Designing a nanobody against an Actinokineospora polyketide cyclase

The target is a polyketide cyclase from Actinokineospora, possibly a single domain of it: MPAVPTHSATRFVPAPVGAVWPVVSEASRLPDWCSFADRVDVVSGSGVGQLRLARALLDGGRRQEVDQEVVEFEPGARVAWRQLAERVEDAPAPVRATGVVFRVVLAPEGDGTRVRFETSRTPVGLGNLLALHLFGGPRLTRTLDESLVRLTRSLA

The starting nanobody, numbered sequentially like the target rather than by an antibody scheme, is: EVQLVESGGGLVQPGGSLTLSCAASGSTLSNYDVAWYRQAPGKKRELVAGISNRGSTEYMDSVKGRFTISRDNAKNSVYLQMNSLRAEDTAVYYCAAFEFTLNFNYFEYWGQGTLVTVSS

All structures and outcomes here are computed predictions, and no binding has been measured.

The first design makes the edit E108Y in the binder's CDR3 loop, where E108 forms a salt bridge with target R96. It ranks worse than its parent, the starting sequence. The tyrosine only grazes R96, so the likely cost is a charge pair given up with little packing in return.

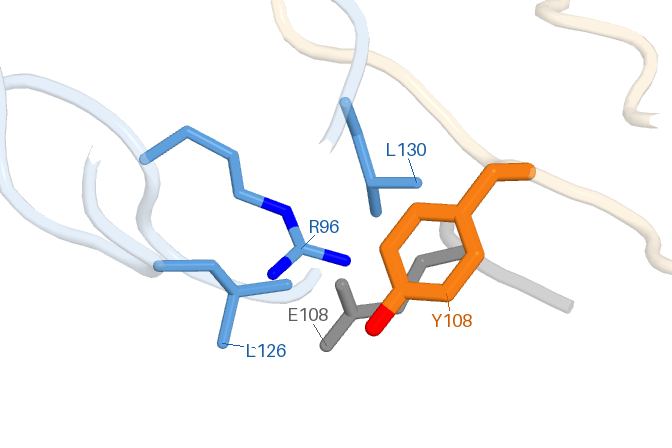
E108Y near target R96, L126 and L130, with the old side chain gray, the new one orange and target residues blue. Dashes in these pictures mark polar contacts in a single prediction; the discussion ignores those that don't recur across predictions.

The next design combines F107V and E108D in CDR3. Binder F107 rests on target V88 and P94, while E108 pairs with target R96. Predicted affinity decreases. Aspartate keeps the salt bridge, but valine loses both nonpolar contacts and merely brushes target R62. Losing the ring is the likelier cause, although neither edit is tested alone.

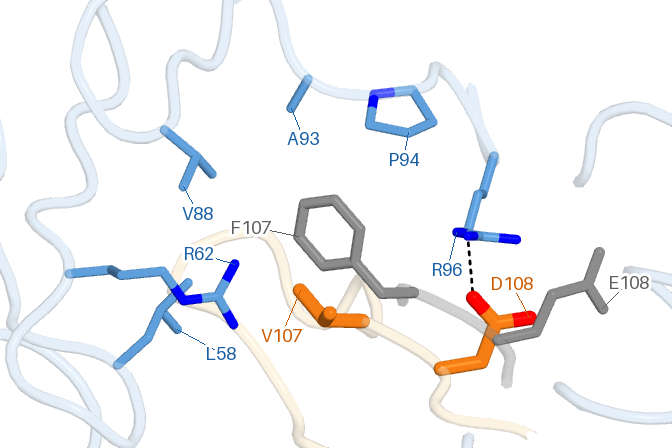
F107V and E108D with target R62, V88, P94 and R96.

T101G and F104S change the middle of CDR3. Binder T101 touches target L58 and hydrogen-bonds to target E86, and binder F104 sits among target F36, F102, R121, R139, L140 and T143. This is a far poorer predicted binder. No reliable pose emerges, so new contacts cannot be read. Removing a polar anchor and a large ring together may leave the loop unsupported.

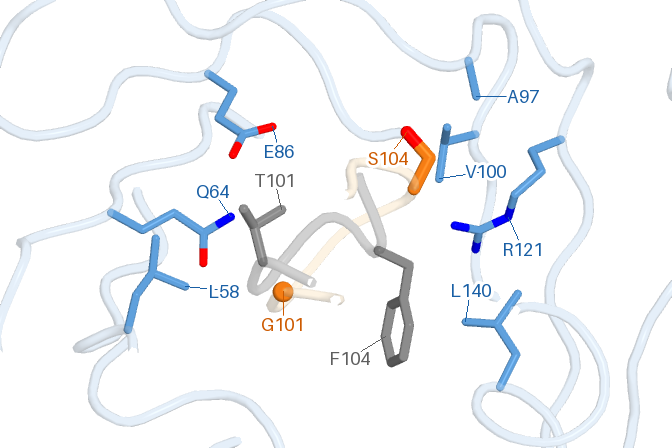
T101G and F104S with target L58, E86, R121 and L140.

D33V in CDR1 comes with N103Q in CDR3. Binder D33 lies against target F135 and forms a salt bridge with R139, while binder N103 contacts target V66, Q83, E86 and R121. The pair is predicted to be harmful. Valine still meets F135 but cannot pair with the arginine. Glutamine keeps V66 and a hydrogen bond to Q83, trading E86 and R121 for the backbone of target F36. Either set of losses could be responsible.

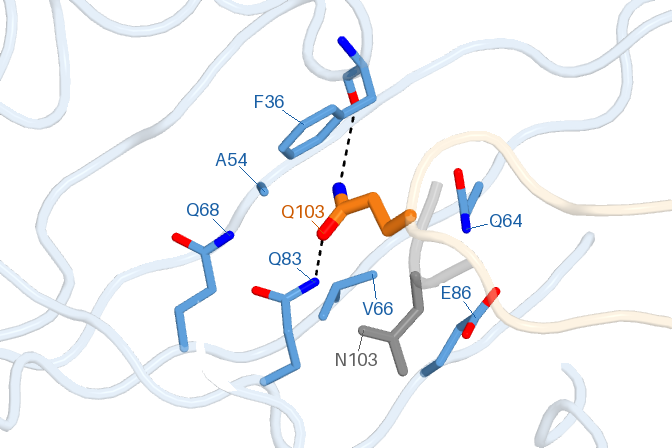
N103Q with target F36, V66, Q83 and E86.

In CDR2, R54Y replaces an arginine that pairs with target E146 but also lies against the like-charged target R142. Predicted affinity is essentially unchanged, and the edit is not kept. Tyrosine stays against R142 without the salt bridge, suggesting that relief from repulsion roughly offsets the lost attraction.

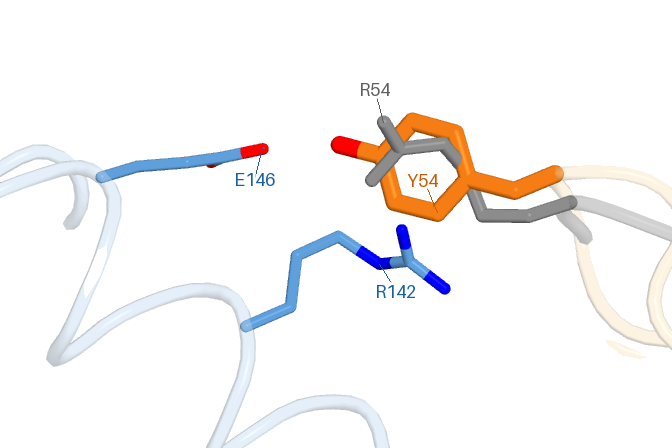
R54Y with target R142 and E146.

Another design joins D33Q in CDR1 with T101L in CDR3. In the parent sequence, D33 engages target F135 and R139, and T101 engages target L58 and E86. The design ranks worse. Glutamine retains only F135, and leucine meets target L58 and Q64 with no bond to E86. Binder F98 and F100 also slip off F135. The lost polar pairings and looser packing may both contribute.

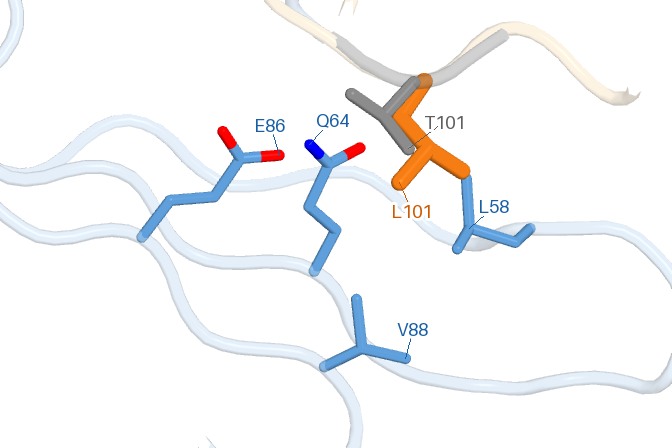
T101L with target L58, Q64 and E86.

L102Y and N105L both fall in CDR3. Binder L102 touches target F36, A37, Q64 and V66, and binder N105 hydrogen-bonds to the target backbone at P94 and R96. The result is a poorer predicted binder. Tyrosine adds target A54 and a hydrogen bond to Q68 but loses a backbone bond to Q64. Leucine rests on target R96 and A97, yet cannot replace the amide's hydrogen bonds. The added packing apparently fails to repay these losses.

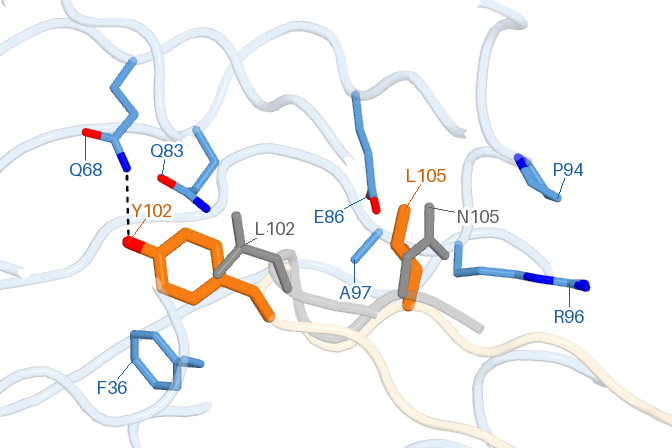
L102Y and N105L with target F36, Q68, P94, R96 and A97.

Y32R in CDR1 is paired with F104I in CDR3. Binder Y32 only skims target D59, R62 and R139, whereas F104 occupies the pocket lined by target F36, F102 and L140. Predicted affinity decreases sharply, and the binder has no dependable placement. Branched isoleucine may suit this loop poorly, but there are no contacts to separate its effect from the arginine's.

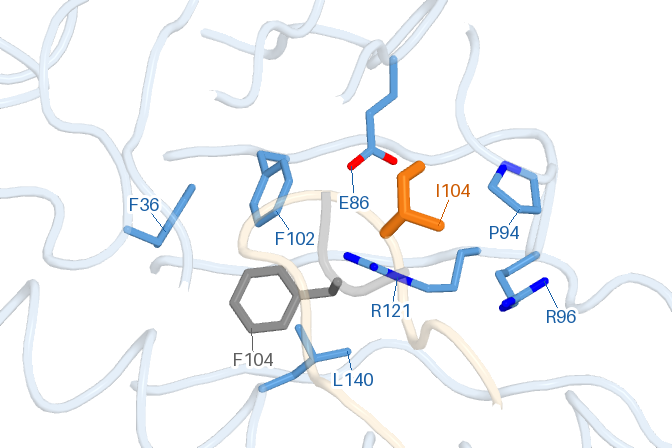
F104I with target F36, F102, R121 and L140.

F100S and F104Q exchange two CDR3 rings for polar side chains. Binder F100 covers target F135, G136 and R139 on a helix, and F104 occupies the neighboring pocket. The design ranks far worse. Its pose is too uncertain to interpret, though polar groups are plausibly poor partners for these largely nonpolar surfaces.

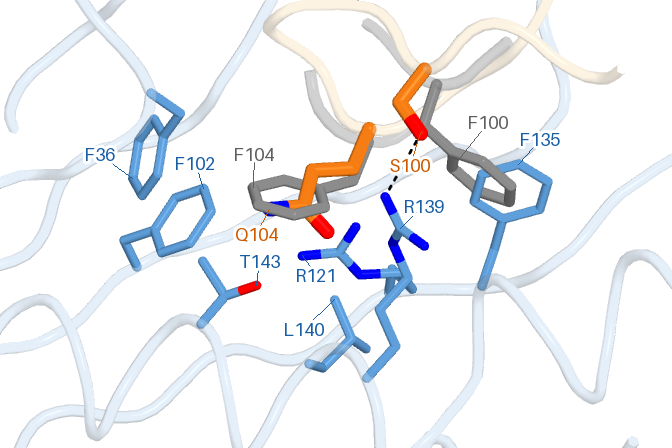
F100S and F104Q with target F36, F102, F135, R139 and L140.

Y32R next appears with the CDR3 edit E99Q. Binder Y32 has only glancing contacts, while E99 forms a salt bridge with target R62. Together the edits are predicted to be harmful. Arginine pairs with target D59, and glutamine touches target L58 and bonds to the D59 backbone. However, the R62 bridge disappears, as does the bond from binder T101 to target E86, and these losses seem to outweigh the gains.

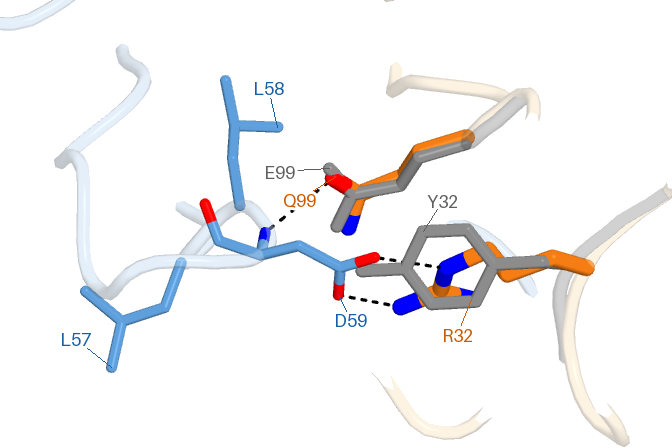
Y32R and E99Q with target L57, L58 and D59, the old binder overlaid on the new pose.

N103S shortens the CDR3 residue that lies against target V66, Q83 and E86 and bonds to Q83 and R121. This design is a better predicted binder and becomes the parent sequence. Serine keeps both hydrogen bonds, and the binder backbone at positions 102 and 103 now bonds to E86. The smaller side chain probably lets the loop settle closer, whereas the longer glutamine tried earlier loses contact with E86.

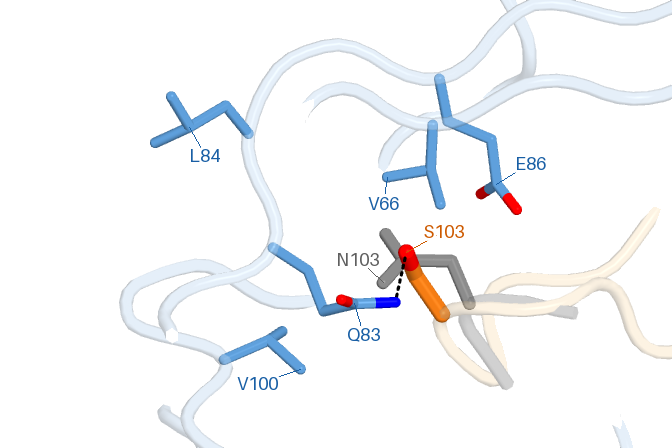
N103S with target V66, Q83 and E86.

On this background come N53D in CDR2 and F100W in CDR3. Binder N53 hydrogen-bonds to target R142, and F100 covers target F135, G136 and R139. Predicted affinity increases, and both edits are carried forward. Aspartate forms salt bridges with R139 and R142, while tryptophan keeps the old ring's contacts and extends to target L132. Better charge matching and broader helix coverage are both plausible causes, and their shares cannot be separated.

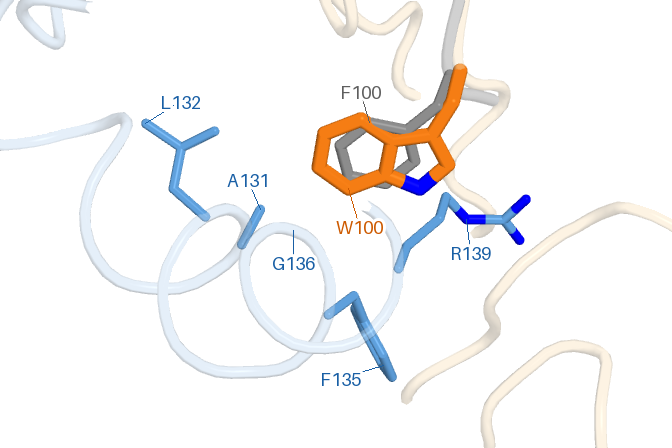
F100W with target L132, F135, G136 and R139.

F104G and E108L follow in CDR3. Binder F104 contacts target F36, F102, R139, L140 and T143, and E108 still pairs with target R96. The design ranks far better and becomes the parent sequence. Glycine scarcely reaches target R121 and L140, and leucine only grazes R96, so their own contacts do not explain the gain. The loop does rearrange: binder S103 now lies against target F36 and F102, and the backbone of binder L102 bonds to target T143. Glycine may permit a backbone shape that serine, isoleucine and glutamine disfavor, but those were tried with other partner edits on a different parent sequence, and E108L may also contribute.

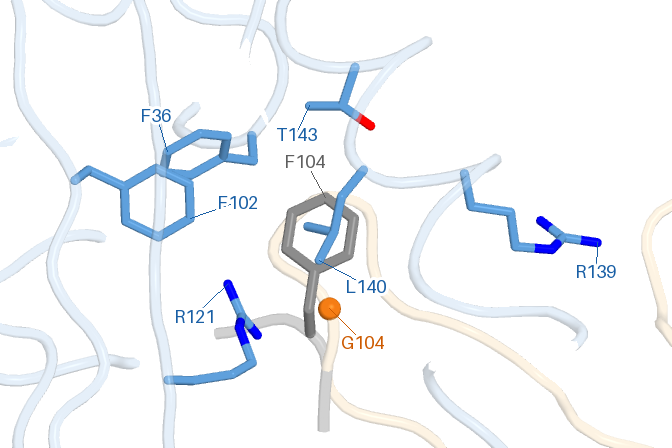
F104G with target F36, F102, R121, L140 and T143.

S30R in CDR1 is combined with L102R in CDR3. Binder S30 has no persistent target contact, while L102 touches target F36 and bonds to T143. The edits are predicted to be harmless but bring no advantage, and are not kept. Binder R30 remains unengaged. Binder R102 forms a salt bridge with target D38 and bonds to target S35, L57 and Q64, perhaps only compensating for the loss of F36 and T143.

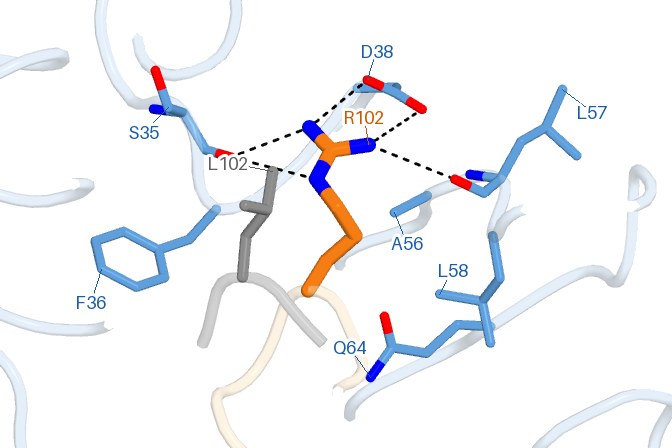
L102R with target S35, F36, D38, L57 and Q64.

L102R is then made alone, replacing the same leucine beside target F36 and T143. It ranks level with the parent sequence, which stays in place. Arginine again reaches target D38, S35 and Q64, while binder S103 leaves target F36 and F102. This suggests an even trade of packing for polar contacts, with little role for S30R in the previous design.

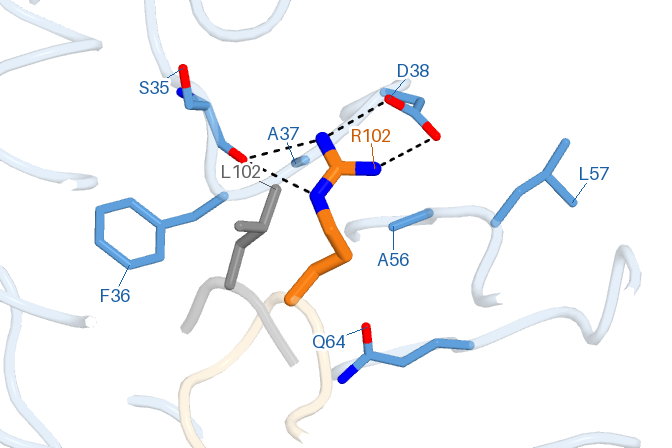
L102R alone with target S35, D38, A56 and Q64.

D53W in CDR2 and L102F in CDR3 introduce two aromatic residues. Binder D53 pairs with target R139 and R142, and L102 contacts target F36 and T143. Predicted affinity decreases. Tryptophan leans on R139 but forfeits both salt bridges, and phenylalanine keeps F36 without the backbone bond to T143. The missing negative charge is a likely cause, though it is not isolated.

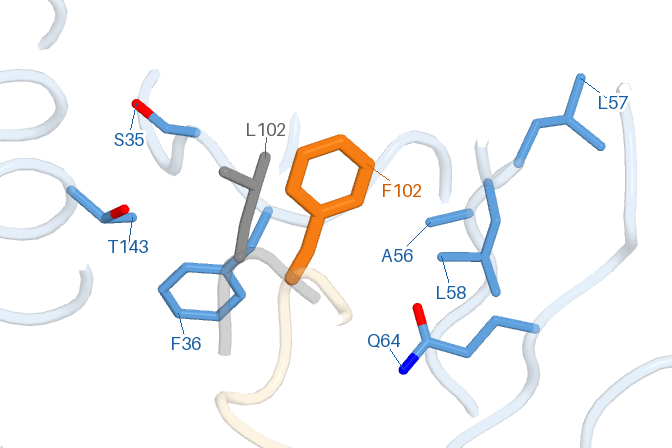
L102F with target F36, Q64 and T143.

E58Y in CDR2 accompanies F98Y in CDR3. Binder E58 touches target L134, and F98 rests on target A131 and F135. The design is neither a better nor a poorer predicted binder, and is not adopted. Binder Y58 adds F135 and a hydrogen bond to the L134 backbone, while Y98 keeps the old ring's contacts. Binder S103 again leaves target F36 and F102, which may cancel the gains.

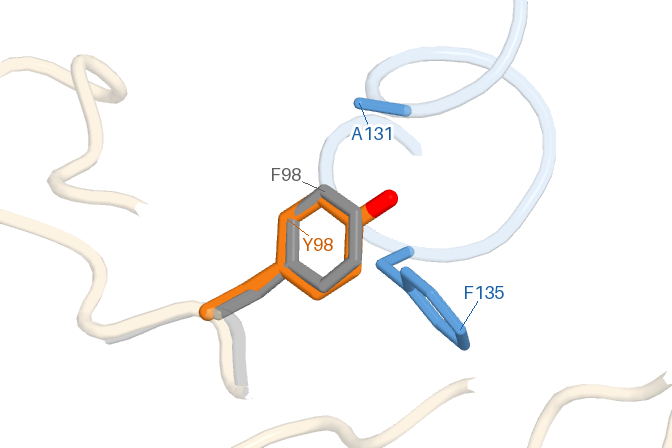
F98Y with target A131 and F135.

The best design overall carries N53D, F100W, N103S, F104G and E108L. It ranks far better than the starting nanobody, and its interface is modelled with confidence.

Its sequence is: EVQLVESGGGLVQPGGSLTLSCAASGSTLSNYDVAWYRQAPGKKRELVAGISDRGSTEYMDSVKGRFTISRDNAKNSVYLQMNSLRAEDTAVYYCAAFEWTLSGNYFLYWGQGTLVTVSS

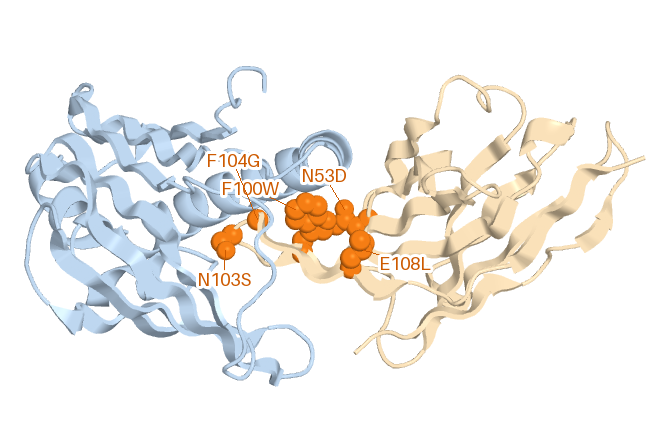
The final complex, with the target pale blue, the binder pale orange and the side chains that differ from the start as orange spheres.

For this target, the predictions favor aromatic side chains against the helical surface around A131, F135 and G136, supplied by binder F98, W100 and Y106, and another ring at binder position 107 against target V88 and P94. They also favor acids facing several target arginines: binder D33 with R139, binder D53 with R139 and R142, and binder E99 with R62. The bridge to target R96 depends on context, since E108Y alone ranks worse but E108L belongs to the best design.

In the middle of CDR3, the predictions favor small residues, with serine at binder position 103 and glycine at 104, flanked by T101 and a hydrogen-bonding N105. Only the serine's benefit is shown by a single edit. They disfavor designs that remove the acids at binder positions 33, 53 or 99, or shrink the rings at 100 or 107, although each of those edits comes with a partner. Larger residues at binder position 102 bring no predicted gain, which suggests that how the whole loop fits matters more than how much any one side chain touches.